User: What surface does this minibinder cover on its target, a dienelactone hydrolase from Actinomycetota?

Target: MSAAKGLVLFPGAGSSADHSSLIALEEAMQPLPVARVDFPYRRAGKRAPDRAPVLLQCVREEVQAFAKASGVRTSSLVIGGRSMGGRMCSMAVAGDTGLAKKGEPPLFGDPLKVCGLVLISYPLHPPAHPEKLRIAHLSRISVPVLFVHGTNDPFGTPAELKKHVKKIPSEVSMHFIEKGRHDLKGKDAEIAEVVREWCRSLR

Starting binder: MSDDFFEGKSFNEELADFAIIADKELKELKKAGDDADKLIEIGEKIKKKYGDDNEAFEDILSLILLKVNKIRKKEKKK

A model of the two together, with the target as the first chain:
């Protein structure tokens, strides 16, 4: 029924693939196969995140590896994650035709072909610097997108998010979690239900 | 309960999501509480040690600054 045949999930900078929200998502999505992926710095036991080129390469490689292991094309997979992890997925999906322009995110390679993108607590801007918007790639996202976002998230308000997601040419769905902060602590079941229903609605 | 009451607690919870600095520095930030001058001092040490050219480090420095700004705003109300 649904076009989605798998889901690949990436964590935030300070956490791992074993974050409770990602485990809950994997459980809720059954029998749909889910991969929860740690970035290279986390696998190495390091706290400091890798720089964006390494993170983006990891997204590309792990999505391609999961597609191969599952016997599907990457275009049958939904990808996403929490905070930094979701943001790296969005940049991989937006891609670059082989050249990064000055002032754009460091996008390398062709757009990653997927069927949907899930962004949990997208870090729109640094908390004290709302003018430093992380939106340059949004106009190149051509797949359905789901945002799951707390109304009290210091990385972006509902009004700010609603304003800037209009740059995305594809279909955008938004679910706001009332009084949710960036960590969305205690919201694992709500996140999992929203994402599950959205994935089932994909054509 | 006022949103201001929960904002101090929310800083520590948001900080945990960005535990990308050493445990010592995390403990210093937690111990500083609402001491704006101490928070600024710790933030400057973090910036010197790690830089701000990585988005994750930029974000932790920005969280510290956000807390300082809220403390200073409450002090002005007095």
């Amino acid at each position: 029924m649904s076009a989605a045949k798998g889901l690949v999930l990436f964590p935030g900078a300070g956490s791992s693939a074993d974050h409770s929200s990602l485990i809950a998502l994997e459980e809720a999505m059954q029998p749909l196969p889910v991969a929860r992926v740690d970035f290279p710095y986390r696998r190495a036991g390091k706290r400091a995140p890798d720089r964006a080129p390494v993170l983006l390469q990891c997204v590309r490689e792990e999505v391609q590896a999961f597609a191969k292991a599952s016997g599907v094309r990457t275009s049958s997979l939904v990808i996403g994650g929490r905070s930094m992890g979701g943001r790296m997925c969005s940049m991989a999906v937006a891609g670059d035709t082989g050249l990064a322009k000055k002032g754009e995110p460091p996008l390398f390679g062709d757009p990653l072909k997927v069927c949907g993108l899930v962004l949990i607590s997208y870090p729109l801007h640094p908390p004290a610097h709302p003018e430093k918007l992380r939106i340059a790639h949004l106009s190149r996202i051509s797949v359905p997108v789901l945002f799951v976002h707390g109304t009290n998230d210091p990385f972006g308000t509902p009004a700010e998010l609603k304003k800037h997601v209009k740059k995305i040419p594809s279909e955008v769905s938004m679910h706001f979690i009332e009084k949710g902060r960036h960590d969305l602590k205690g919201k694992d079941a709500e996140i999992a239900e929203v994402v599950r229903e959205w994935c089932r609605s994909l054509r | 309960m006022s949103d201001d009451f929960f904002e101090g607690k929310s800083f520590n919870e948001e900080l945990a999501d960005f535990a990308i600095i050493a445990d010592k520095e995390l403990k210093e930030l937690k111990k500083a509480g609402d001491d704006a001058d101490k928070l600024i001092e710790i933030g400057e040490k973090i910036k010197k040690k790690y830089g701000d050219d990585n988005e994750a480090f930029e974000d932790i420095l920005s969280l510290i600054l956000l807390k300082v700004n809220k403390i200073r705003k409450k002090e002005k109300k007095k």

Expert: It covers mostly loops, where the target's positive R47, K132, R134 and R181 lie among the nonpolar rings of P49, P126, P127, P154 and F155. The binder meets them mainly with helices 1 and 4 and two loops. All structures and binding changes here are computational predictions, not observations.

User: What do the binder swaps I20R and F57W do?

Expert: Loop residue I20 rests against target A13 and P49, and F57 in helix 4 against target A48 and P49. This design scores below the start. R20 lies against the target's R42, while W57 only grazes its old partners. Charge repulsion and weaker packing may both contribute.

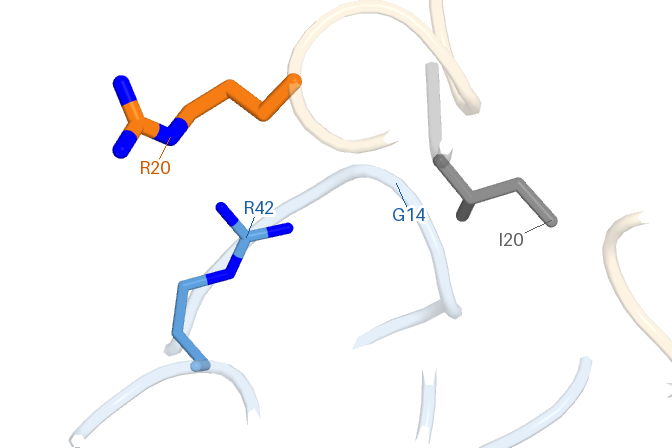
I20R is shown near target G14 and R42, with the old side chain gray, the new one orange and target residues blue. Throughout, dashed lines are the polar contacts of just the one model drawn; the discussion ignores those that don't recur across predictions.

User: How about E55R, E58W and D59L in helix 4?

Expert: All three acids form salt bridges with target R134, and E55 and E58 also pair with target R87 and K132, respectively. Predicted binding is greatly reduced, and the binder cannot be placed reliably. Removing the acids that face this positive patch is the likely cause, though no single swap is isolated.

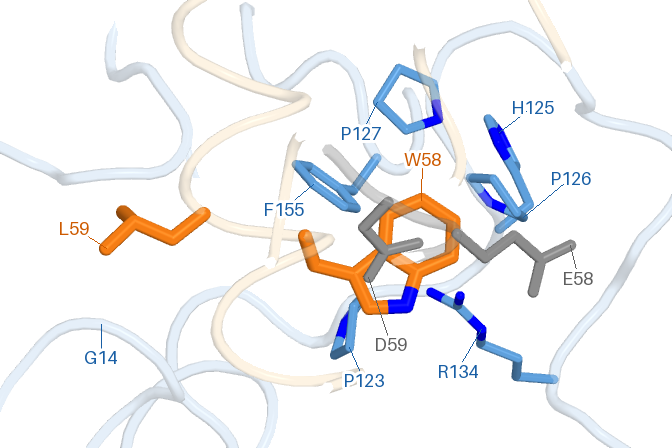
E58W and D59L are overlaid on the earlier pose, near target P126, R134 and F155.

User: And K9E with S10T, in helix 1?

Expert: K9 has no lasting target contact, and S10 just brushes target R181. The design ranks lower than the start. Its placement is uncertain, and the sparse original contacts do not explain the drop.

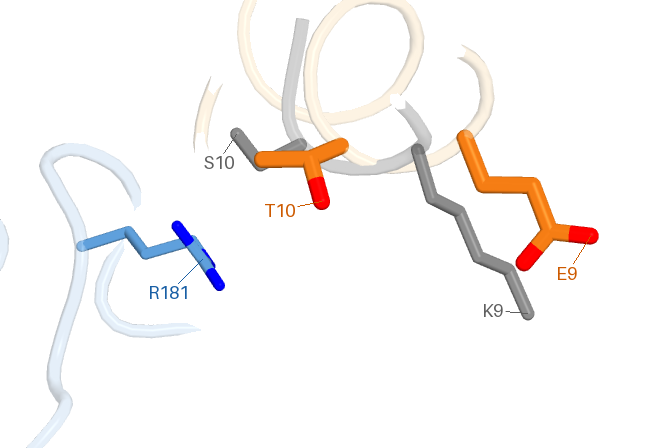
S10T and K9E appear with target R181.

User: What happens with A16Y, D59Q and S62V?

Expert: A16 in helix 1 skims target G14. D59 pairs with target R134 and lies against F155, while S62 contacts target P126 and hydrogen-bonds to the backbone of A128. Predicted affinity decreases sharply from the start, leaving no dependable pose. Plausibly, glutamine lacks a needed charge, valine lacks a needed hydroxyl, or tyrosine is too bulky.

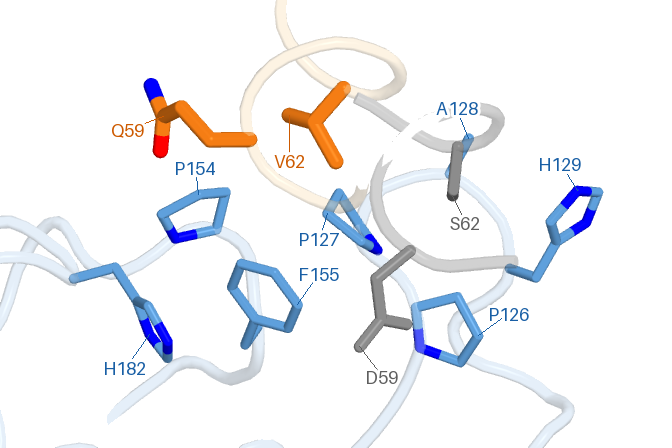
D59Q and S62V are superimposed on the earlier pose beside target P126, A128 and F155.

User: What about S10Y with D53Q?

Expert: S10 hardly reaches target R181, and loop residue D53 makes a salt bridge with target R51. Predicted binding is essentially unchanged, so the start stays in place. Y10 leans on R181, and Q53 lies along R51 while hydrogen-bonding to the target's P49 backbone. These contacts may offset the lost salt bridge.

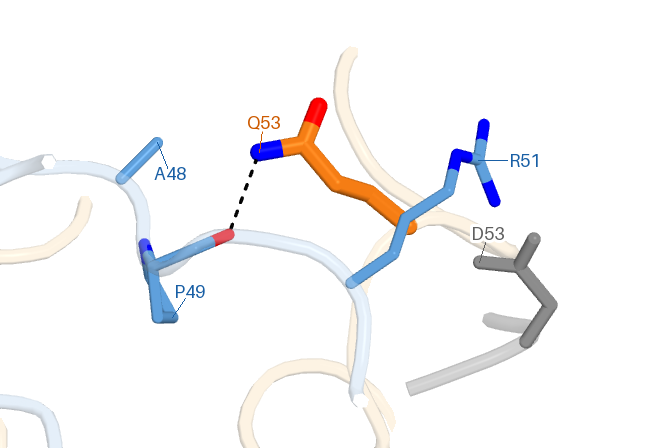
D53Q is drawn with target A48, P49 and R51.

User: And S10Y together with D23Q and N54W?

Expert: Besides S10's light contact, D23 in helix 2 pairs with target R47, and loop residue N54 grazes target P49, D50 and R51. This design scores far below the start and has no trustworthy pose. Since S10Y is tolerated alongside D53Q, suspicion falls on the lost acid or the large tryptophan.

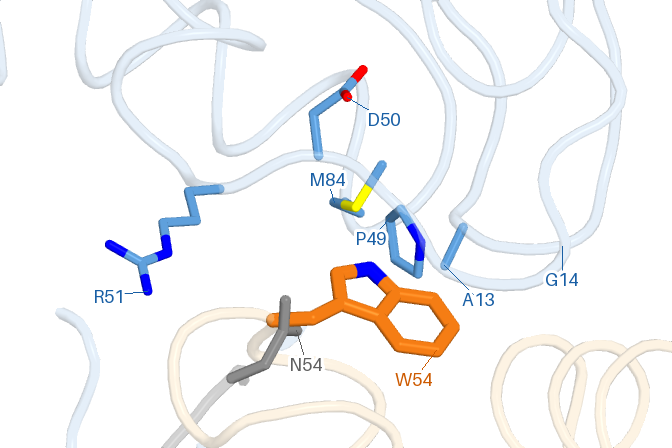
N54W is shown with target P49, D50 and R51.

User: What do E13D, L65E and L66F do?

Expert: E13 in helix 1 forms a salt bridge with target R181. In helix 4, L65 sits against target A128 and L66 against target P127. Predicted binding is improved, making this the best design so far. D13 pairs with both target R181 and K185, despite approaching the target's negative D183. E65 keeps its packing and adds a hydrogen bond to target H129, while F66 spans target P127 and P154. Aromatic rings often pack well against prolines, but any of the three swaps could contribute.

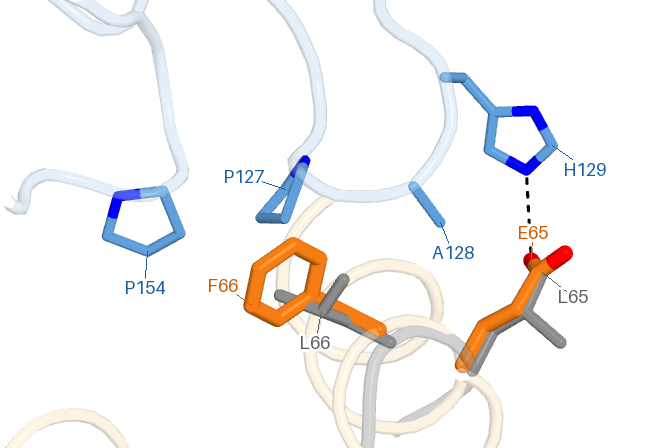
L66F and L65E appear with target P127, A128, H129 and P154.

User: Building on that, what about D17I, I20N and F66A?

Expert: D17 in helix 1 shares a backbone hydrogen bond with target G14 and lies against D183. I20 touches target A13, R47 and P49, and F66 covers its two prolines. The design ranks lower than the best design so far. I17 keeps the backbone bond and contacts target H182 and D183, N20 bonds to the G14 backbone, and A66 loses both prolines. Lost nonpolar packing at binder positions 20 and 66 may outweigh the gains.

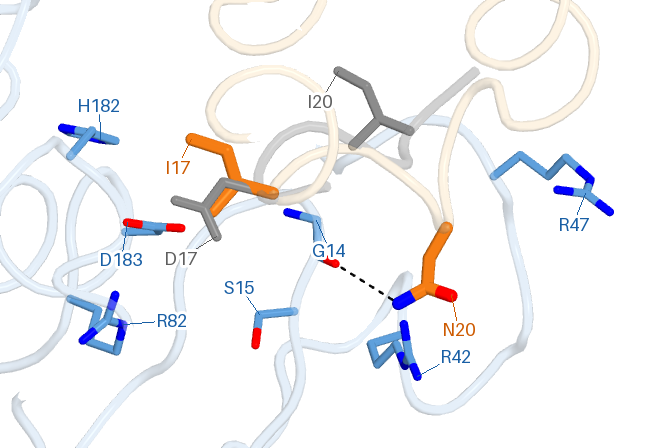
D17I and I20N are shown among target G14, R42, H182 and D183.

User: How do A22S and D53E fare?

Expert: Both sit in loops, where A22 has no regular target partner and D53 pairs with target R51. Predicted affinity increases, and both swaps carry forward. S22 still has no partner, and E53 only grazes R51. The contacts do not explain the gain, but that salt bridge appears dispensable.

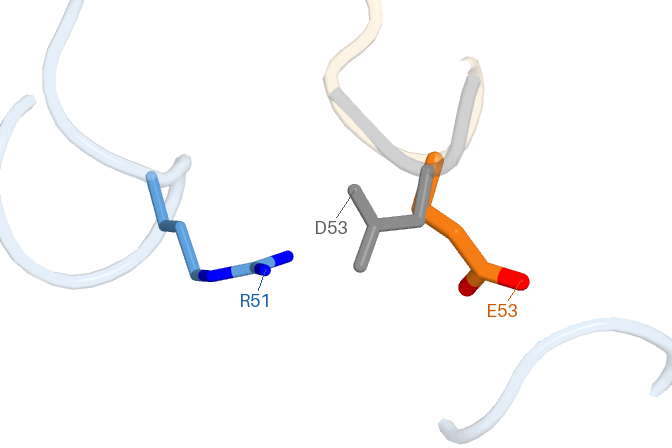
D53E is drawn beside target R51.

User: What about A19G and E65A?

Expert: Loop residue A19 hydrogen-bonds through its backbone to target R47. E65 rests on target A128 and bonds to H129. Together the swaps are expected to hurt greatly. G19 keeps its backbone bond, but A65 loses H129 and scarcely reaches A128. That loss may be responsible, as may a loop loosened by glycine.

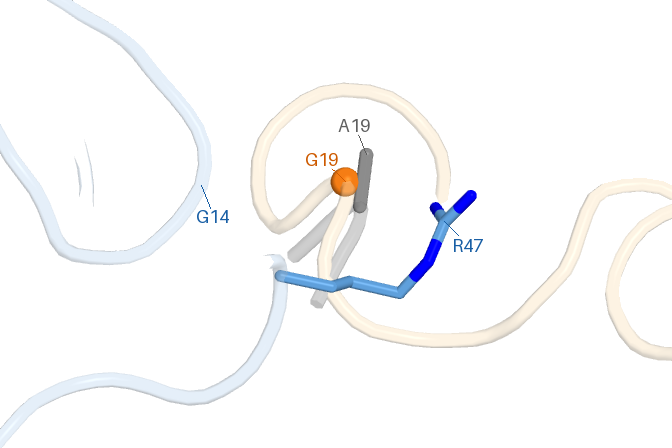
A19G appears with target G14 and R47.

User: And N54E, S62Q and F66V?

Expert: N54 and S62 hydrogen-bond to the target backbone at P49 and A128, respectively, and F66 lies against target P127, A128 and P154. This scores far below the best design so far, with no reliable placement. Glutamine may be too long for the serine's site, and valine too small to replace the ring.

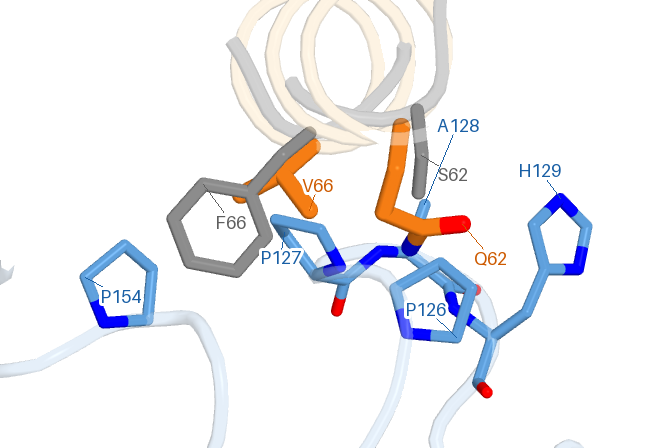
S62Q and F66V are overlaid on the earlier pose near target P127, A128 and P154.

User: What follows from N54V, F57V and E65D?

Expert: N54 bonds to the target's P49 backbone, F57 rests on target A48, and E65 bonds to target H129. Predicted affinity decreases steeply. V54 touches P49 without the hydrogen bond, V57 has no consistent contact, and D65 hardly reaches H129. Aspartate keeps the charge but is shorter, so reach may matter here, although the other swaps prevent a firm conclusion.

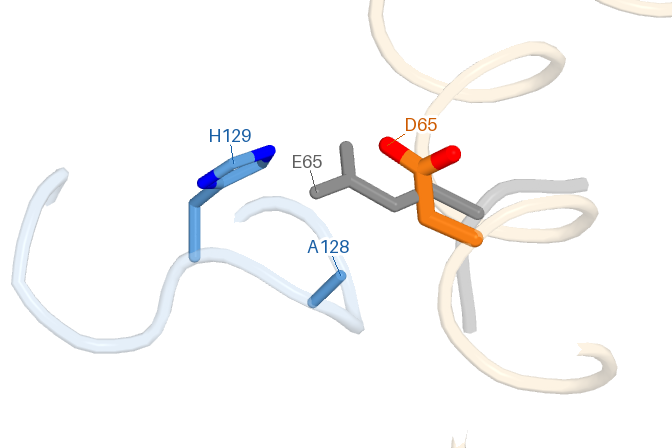
E65D is shown with target A128 and H129.

User: How about F6Y, F18Q and I60L?

Expert: F6 in a loop and I60 in helix 4 lack stable target contacts, while F18 in helix 1 sits against target F155 and H182. The design ranks higher and becomes the best design so far. Y6 and L60 gain no stable contacts, and Q18 only brushes the target, though binder E14 now meets target D183. These contacts offer no clear reason for the gain.

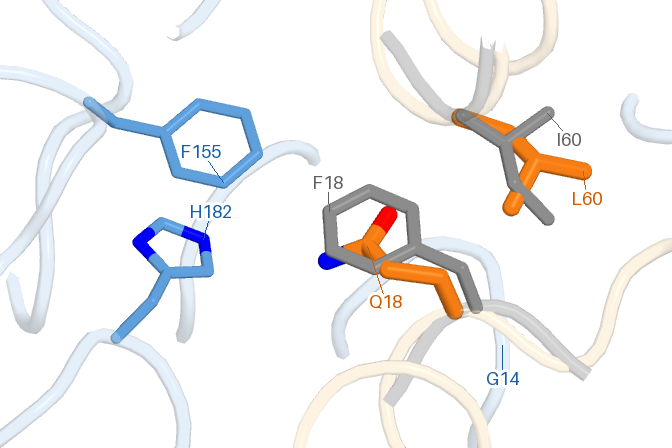
F18Q and I60L are drawn with target G14, F155 and H182.

User: What do K67R and K70Q do?

Expert: Neither of these helix 4 lysines holds a contact with the target. Predicted binding is improved, so both swaps are kept. The new side chains also lack target partners, but binder F5 now lies against target N152 and D153 and bonds through its backbone to R181. Any effect is probably indirect.

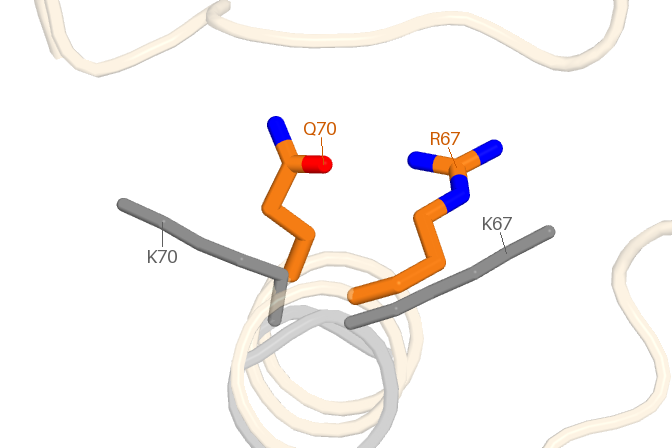
K67R and K70Q are shown with no target residue near enough to draw.

User: And D13E, D17F and I20N?

Expert: D13 pairs with target K185. D17 now hydrogen-bonds to target H19 and forms a salt bridge with R82, and I20 rests on target A13 and P49. Predicted binding is reduced relative to the best design so far. E13 touches K185 without the salt bridge, F17 trades polar bonds for packing, and N20 makes only glancing contacts. Lost charge pairing and looser loop packing are both plausible causes.

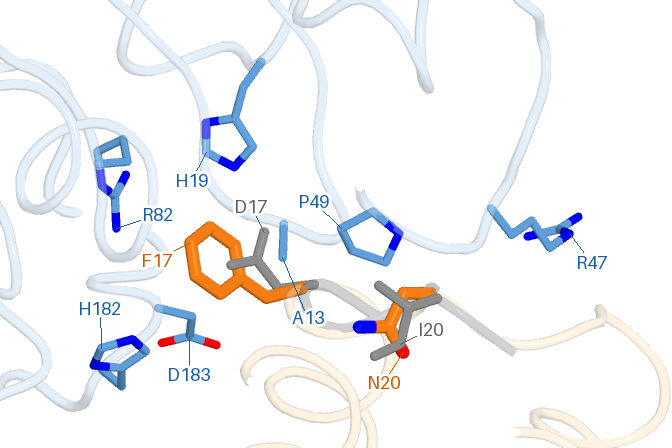
D17F and I20N appear with target A13, H19, P49 and R82.

User: Which design is best overall?

Expert: It is the one carrying F6Y, E13D, F18Q, A22S, D53E, I60L, L65E, L66F, K67R and K70Q. It ranks far higher than the start, and its interface is predicted with confidence.

Final binder: MSDDFYEGKSFNDELADQAIISDKELKELKKAGDDADKLIEIGEKIKKKYGDENEAFEDLLSLIEFRVNQIRKKEKKK

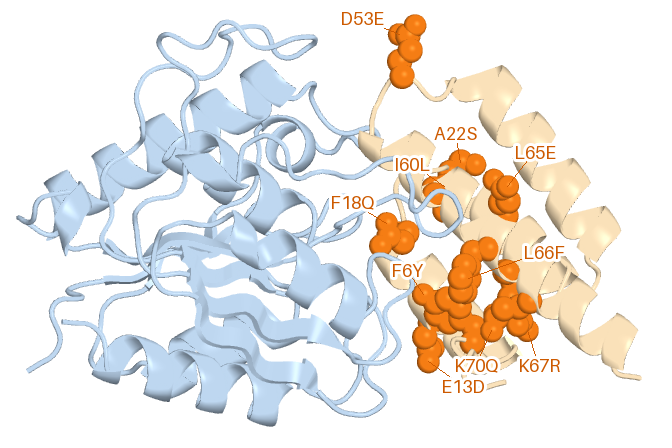
The final complex shows the target in pale blue and the binder in pale orange, with side chains that differ from the start as orange spheres.

User: So what does this target want from a binder?

Expert: The predictions favor acids facing its positive residues: binder E55, E58 and D59 at target R87, K132 and R134, with binder D13, D17 and D23 at target K185, R82 and R47, respectively. They also favor nonpolar packing, with binder I20 and F57 around target A48 and P49, and an aromatic binder F66 across target P127 and P154. Hydrogen bonds seem to need the right length, as with the binder's compact N54 and S62 at the target backbone and its longer E65 at target H129.

Designs that strip the helix 4 acids, put arginine beside target R42, enlarge binder S62 or shrink binder positions 65 and 66 all rank lower. Because the swaps come in groups, each preference is an inference, but together the predictions favor matching the target's positive charges while keeping its prolines covered.